Side-chain choices for a minibinder against an H-NS family protein

The surface this binder covers is a largely hydrophobic, helical stretch of an H-NS histone family protein from Pseudomonadota. Leucine, isoleucine and alanine line one helix face, with an arginine and a glutamine alongside, and the patch continues through several valines into a segment containing glycines and basic residues. The binder is a helical minibinder of 94 residues.

Target sequence: MDLSNLSLAELRTLQDDIKKQMKKREQDDLSKAREQILAIAQSVGVSVKDLVGAGIRVKTGTVAVRYRNPNDASQQWTGRGRQPKWVKEWTDSGKSRDLLKV

Starting binder sequence: SLVPTLVFLLKIFRSMFKEETKLSDHDGDDEKKEFFELLDRFFDKAIAIVRRYGKDPDALLREMNNLNDEFEENFSPEFRQVIIYLVKQYIAAQ

At the start, binder helix 1 runs along the target from D29 to V52, helix 4 lies over target Q36, I40, V44 and V46, and helix 2 reaches target G55 and I56. All structures and binding outcomes here are computed, and none is measured. Each mutant is built on the running best and compared with it, and its mutations carry forward only if it takes over that role.

1. F79A shortens a phenylalanine in binder helix 4 that only grazes target L51. Predicted effect on affinity: detrimental. The mutant has no reliable placement on the target. So light a contact hardly explains the loss, and the ring may instead matter for supporting the binder's own fold.

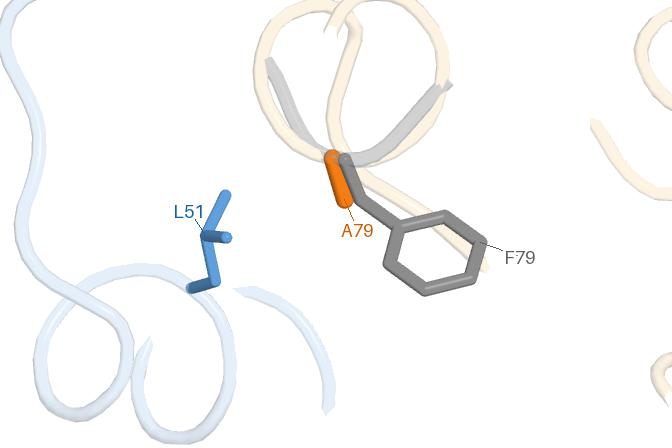
F79A near target L51, overlaid on the earlier pose, with the old side chain gray, the new one orange and target residues blue. In every panel, a dashed line is a polar contact in that particular model; some don't hold up in repeat predictions, and the text doesn't count them.

2. M16A cuts back a methionine in binder helix 1 that rests against target R34, I37, L38 and V48. Predicted outcome: it strongly destabilizes the complex. No dependable binding geometry emerges. Alanine is probably too short to span these residues, which would leave a gap in the middle of the interface.

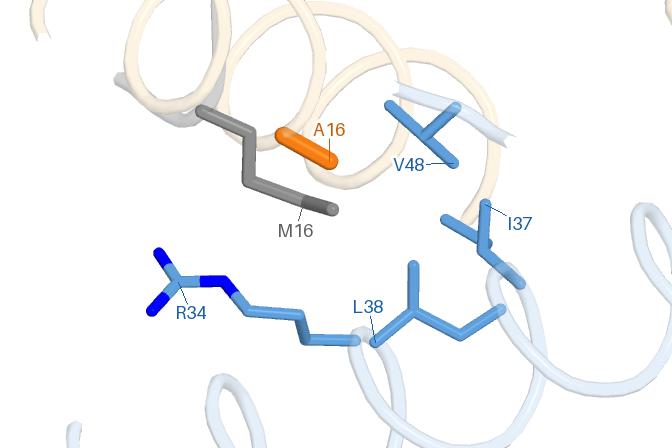
M16A with target R34, I37, L38 and V48.

3. I12V removes one carbon from a binder helix 1 residue that contacts target L30, A33 and I37. What it is expected to produce is tighter binding, and this mutant becomes the running best. V12 keeps the same partners while the binder shifts on the target. A smaller side chain that is still branched and hydrophobic may let the helices settle together more comfortably.

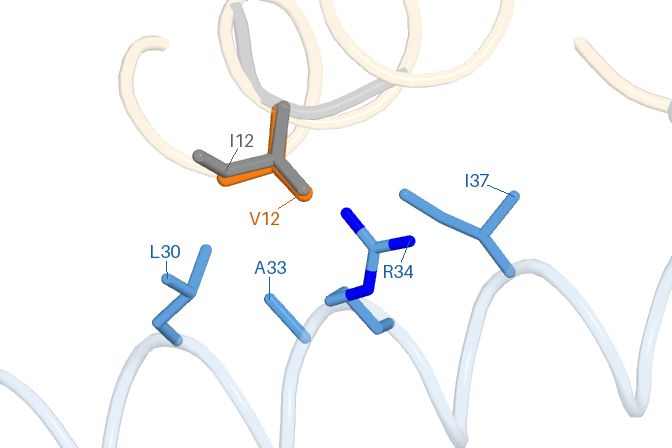
I12V with target L30, A33, R34 and I37, the old binder overlaid on the new pose.

4. E78F+L86I changes binder helix 4, where E78 lies against target V44 and V46 and L86 against target I40. Computed effect on affinity: severely detrimental. The modelled complex is too uncertain to show new contacts. The ring could be too bulky, or the beta-branched isoleucine could fit poorly, but neither mutation is tested alone.

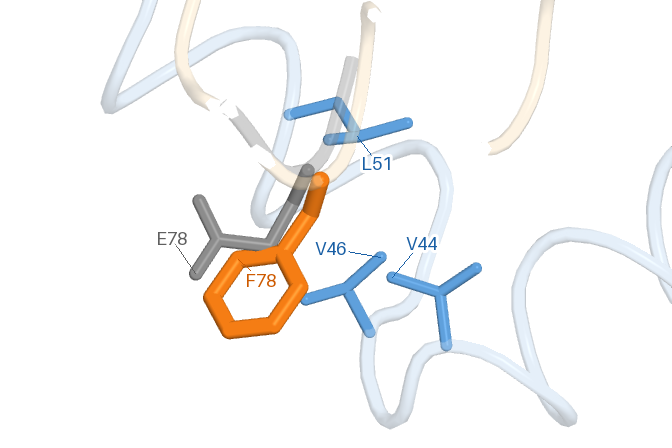
E78F with target V44, V46 and L51, overlaid on the earlier pose.

5. D27F+L86M replaces a binder loop aspartate that touches target I56, along with the helix 4 leucine on target I40. Modelled outcome: the pair stabilizes the complex, and both join I12V in the running best. M86 stays on target I40, while F27 only brushes target V52. The binder repositions, bringing its L9, V12 and F17 against target I37, R34 and I56, respectively. The gain may come from this broader fit, and it cannot be assigned to either mutation.

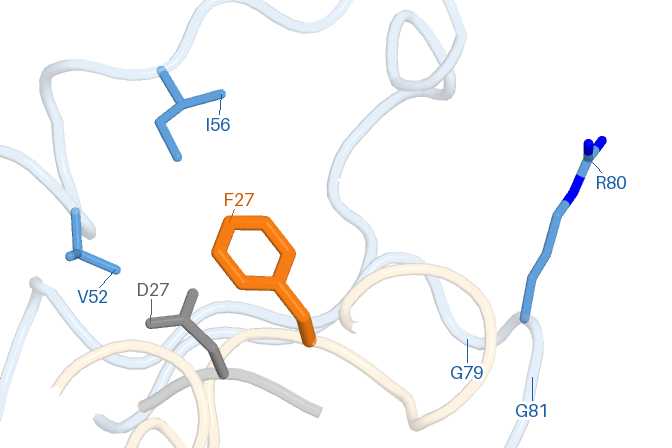
D27F with target V52, I56, G79, R80 and G81.

6. M16F puts an aromatic ring where the binder's methionine meets target R34, I37, L38 and V48. What it produces, by prediction, is much weaker binding, with no trustworthy bound arrangement. Since alanine also fares badly, the site seems to need methionine's combination of reach and flexibility.

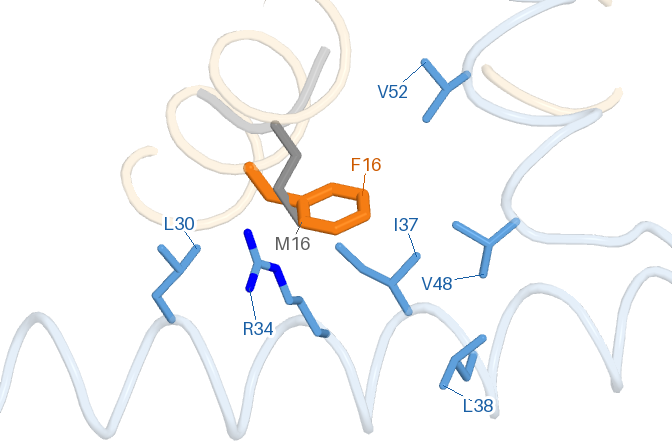
M16F among target L30, R34, I37, L38, V48 and V52.

7. V12Y enlarges the binder valine that now sits against target L30, A33, R34 and I37. Predicted effect on affinity: detrimental. Y12 touches the same residues, but target R34 loses its contact with binder M16 and its salt bridge with binder E19, and binder V82 leaves target A41. The large ring appears to make room for itself at its neighbours' expense.

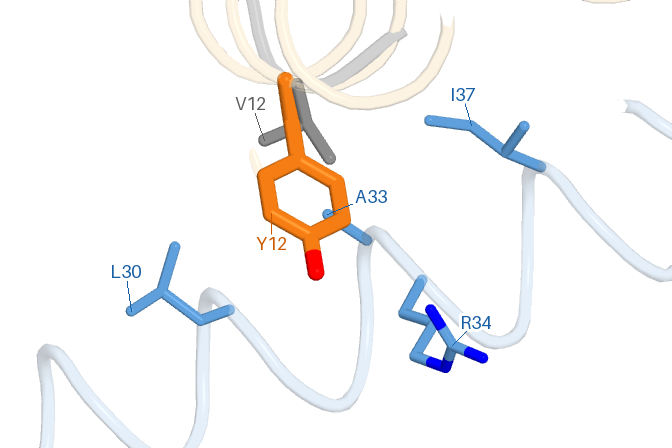
V12Y with target L30, A33, R34 and I37, the old binder overlaid on the new pose.

8. E73P+M86E alters a binder loop glutamate that forms a salt bridge with target K59, and the methionine covering target I40. Computed outcome: the pair greatly destabilizes the complex. The binder cannot be placed with any certainty. A carboxylate against isoleucine is likely to be costly, and proline may distort the loop, so either or both could be responsible.

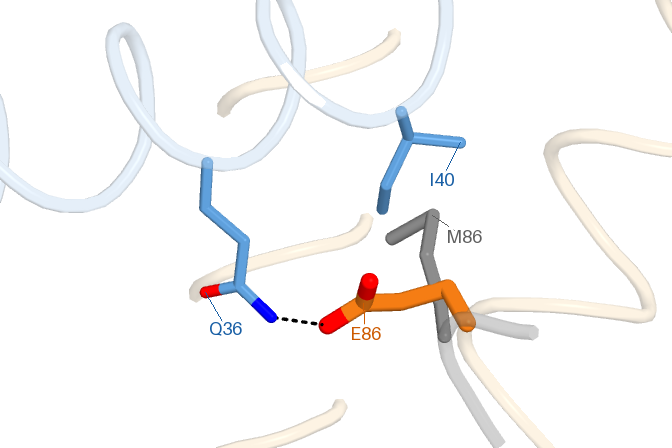
M86E with target Q36 and I40.

9. E73K reverses the charge of that same binder glutamate paired with target K59. What it is predicted to produce is essentially unaltered binding, so E73 stays. K73 skims target V58 and the salt bridge is gone. Binder F35 gains target G55, while binder M16 and F17 lose target V48 and I56, and binder N74 loses a backbone hydrogen bond to target R57. The bridge apparently contributes little, as is common for exposed ion pairs.

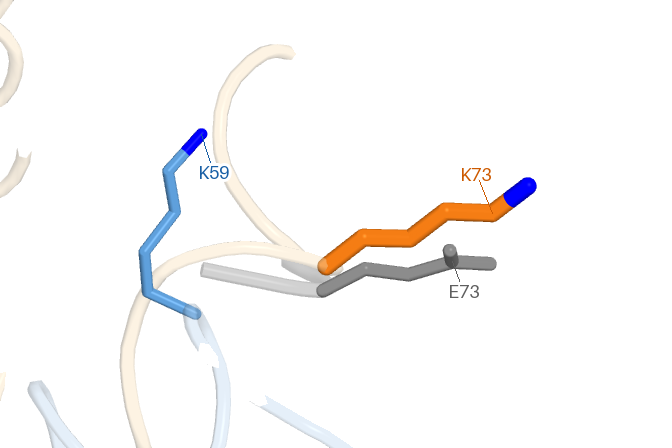
E73K with target K59.

10. L9F swaps a leucine in binder helix 1 that lies against target A33, Q36 and I37. Modelled effect on affinity: detrimental. F9 keeps target A33 and Q36 but loses I37. In helix 4, binder Y85 comes off target V44 and binder Q89 loses its hydrogen bond to target Q36. The ring plausibly disturbs the way the two binder helices share this face.

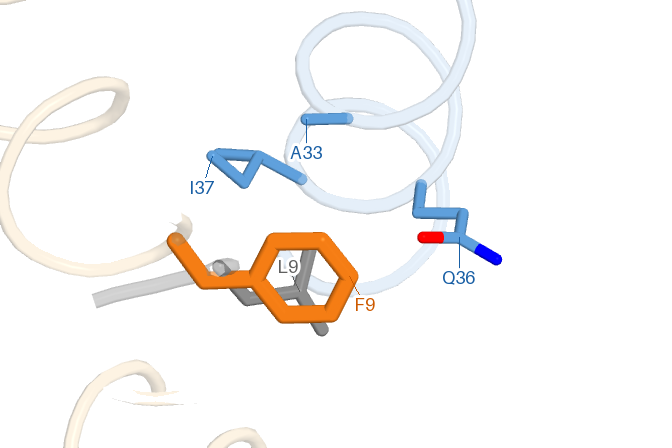
L9F with target A33, Q36 and I37.

11. F75Y adds a hydroxyl to a binder loop residue in faint contact with target G55 and R57. Expected outcome: it leaves the complex about as stable as before, and it is not kept. Y75 rests on target I56 and binder E34 reaches target V58, while binder L9 loses target I37. These changes may roughly cancel.

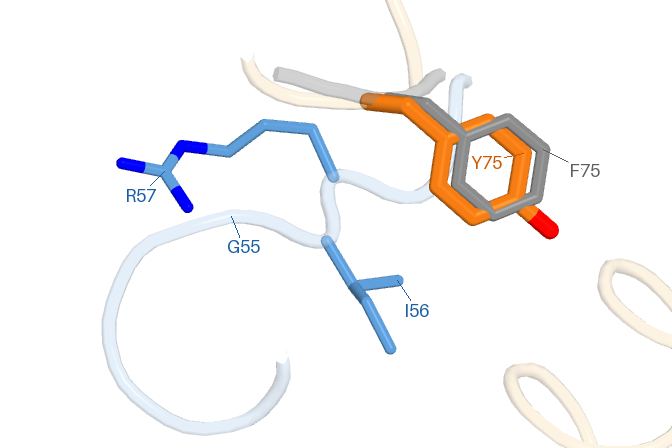
F75Y with target G55, I56 and R57.

12. F17M replaces a ring in binder helix 1 that contacts target L51, V52 and I56. What it produces in the prediction is tighter binding, and it enters the running best. M17 holds target L51 and V52, while binder F27 gains target G53 and binder F35 gains target V52 and G55. Binder M16 loses target V48, and binder N74 loses its backbone bond to target R57. A slimmer, nonaromatic chain may let neighbouring side chains close around the target.

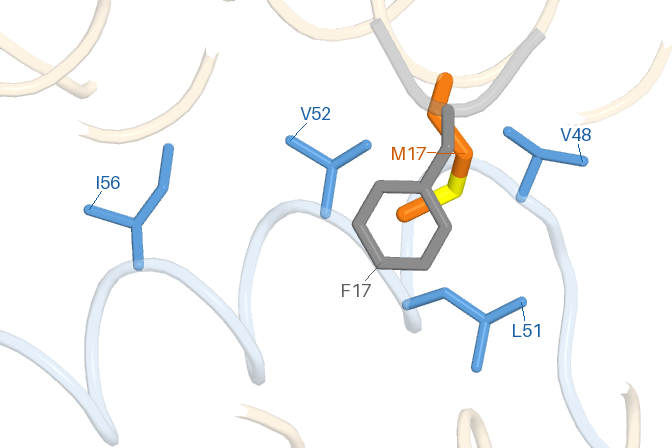
F17M with target V48, L51, V52 and I56.

13. E20R reverses a charge in binder helix 1, where the glutamate lies along target V48, K49 and V52. Predicted effect on affinity: detrimental. R20 retains target K49 and V52 but loses V48. Placing a positive charge beside target K49 is the likely cost, and the separation of binder R41 from the like-charged target K59 evidently does not compensate.

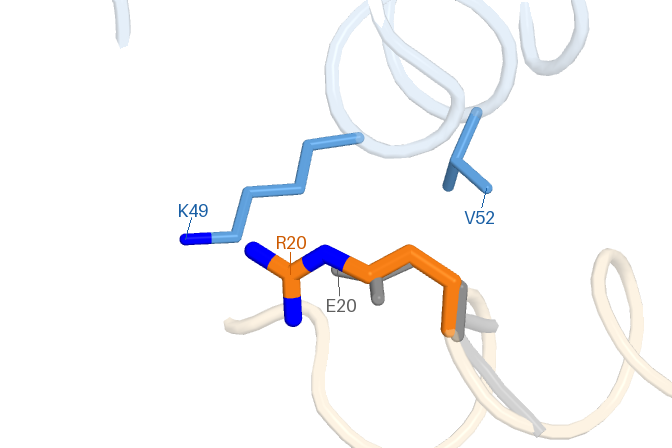
E20R with target K49 and V52, the old binder overlaid on the new pose.

14. S76N+Q89S changes a binder loop serine that grazes target L51 and A54, and the helix 4 glutamine that hydrogen bonds to target Q36 and touches I40. Computed outcome: the complex is about as stable as before, and neither mutation is kept. N76 settles against target A54, S89 has no lasting partner, and binder Y85 loses target V44. The hydrogen bond may be dispensable, although N76 could be masking its loss.

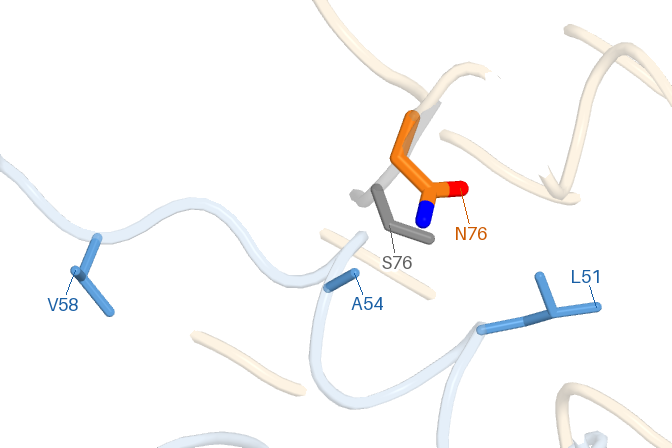
S76N with target L51, A54 and V58.

15. M17L introduces a branched chain at the binder position resting on target L51 and V52. What it is expected to produce is much the same binding, so M17 remains. L17 makes only light contact with target V48, L51 and V52, and binder R41 is no longer close to target K59. Leucine and methionine both seem acceptable, consistent with a preference for nonaromatic hydrophobes here.

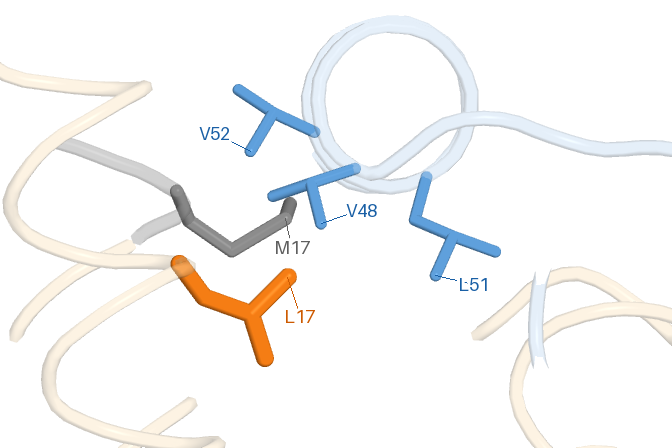
M17L with target V48, L51 and V52.

16. L2Q puts a polar residue near the binder's N terminus, where the leucine has no persistent target contact. Effect on affinity: none expected, and it is not carried forward. Q2 just reaches target K32, probably too fleetingly to matter.

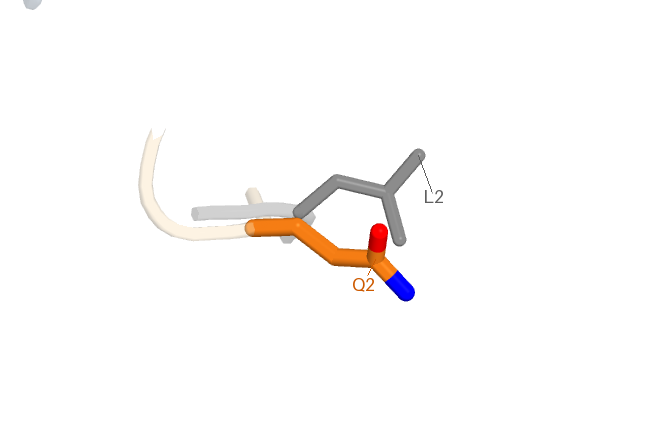
L2Q, with the old binder overlaid on the new pose.

17. E34K reverses a charge in binder helix 2 that is marginally in touch with target K59. Predicted outcome: it leaves the stability of the complex roughly unchanged, and E34 stays. K34 finds no consistent partner, which suggests that this position is too peripheral for its charge to count.

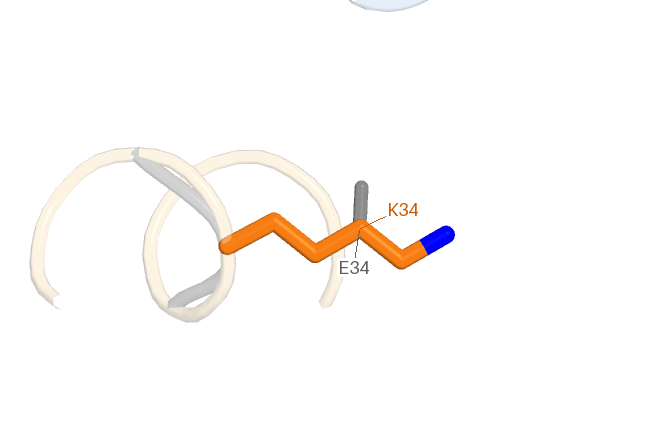
E34K, with the old binder overlaid on the new pose.

18. F35L shrinks a binder helix 2 residue that covers target V52, G55 and I56. What it produces, as modelled, is about the same binding, so it is not kept. L35 contacts target I56 and V58. Binder M17 gains target I56 and binder N74 hydrogen bonds to the backbone of target R57, while binder F27 loses target G53 and I56. This region seems able to trade one set of contacts for another.

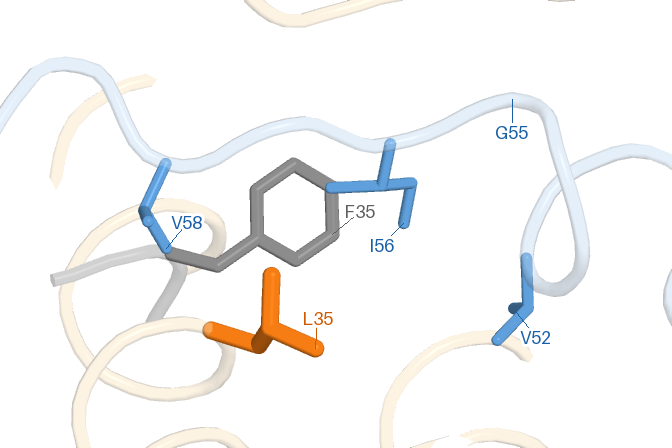
F35L with target V52, G55, I56 and V58.

19. F35R places a charged chain at that same binder position over target V52, G55 and I56. Effect on affinity: none expected, and F35 stays. R35 lies against target I56 and hydrogen bonds to the backbone of target V52. Binder F27 trades target G53 and I56 for V52, binder M17 gains target I56, binder E34 forms a salt bridge with target R80, and binder R41 parts from target K59. As with leucine, rearrangement appears to make up for the missing ring.

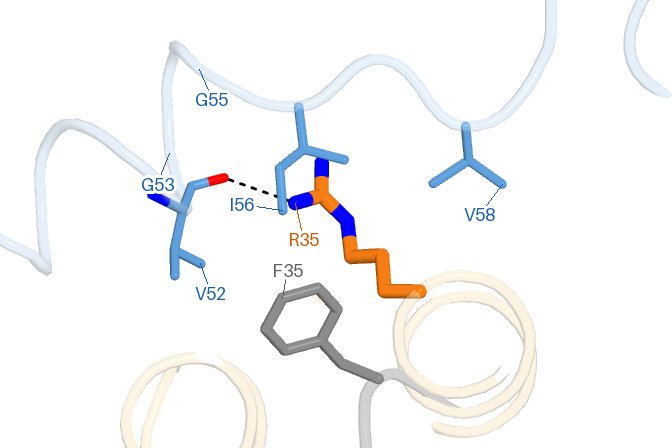
F35R with target V52, G53, G55, I56 and V58.

The best design overall carries I12V+F17M+D27F+L86M. It is predicted to bind far better than the start, and its interface is modelled with confidence.

Final binder sequence: SLVPTLVFLLKVFRSMMKEETKLSDHFGDDEKKEFFELLDRFFDKAIAIVRRYGKDPDALLREMNNLNDEFEENFSPEFRQVIIYMVKQYIAAQ

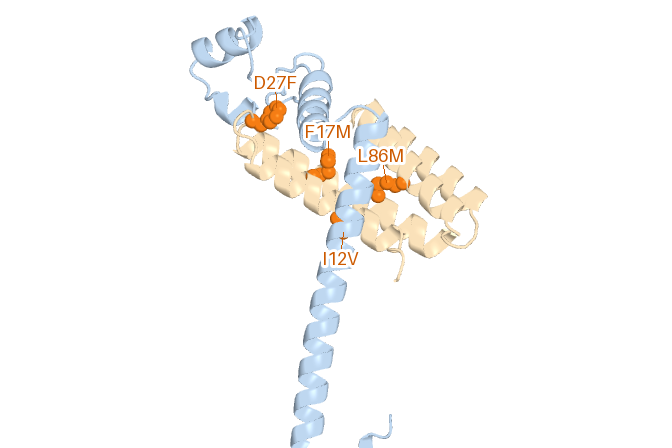
The final complex, with the target pale blue, the binder pale orange and the side chains that differ from the start as orange spheres.

What the predictions favor against this target is a closely fitted row of nonaromatic hydrophobes on binder helix 1: leucine at 9, valine at 12, methionine at 16, and methionine or leucine at 17. An aromatic ring is the poorer choice at each of these positions, and 16 also rejects alanine. Binder F8 and F13 complete the row but are never varied. Beside it, the predictions favor glutamate over arginine at binder position 20, next to target K49, while binder E19, also never varied, pairs with target R34.

Binder helix 4 covers target I40 and V44, and the favored version keeps F79 and has E78 and M86. The evidence for the last two, as for binder F27, comes only from paired mutations, but it argues for caution with a ring at 78 or a charge at 86. Binder positions 2, 34, 35, 73 and 75 accept the single substitutions tried with little predicted change. The main things to avoid are crowding or hollowing out the helix 1 contact surface and putting a positive charge next to target K49.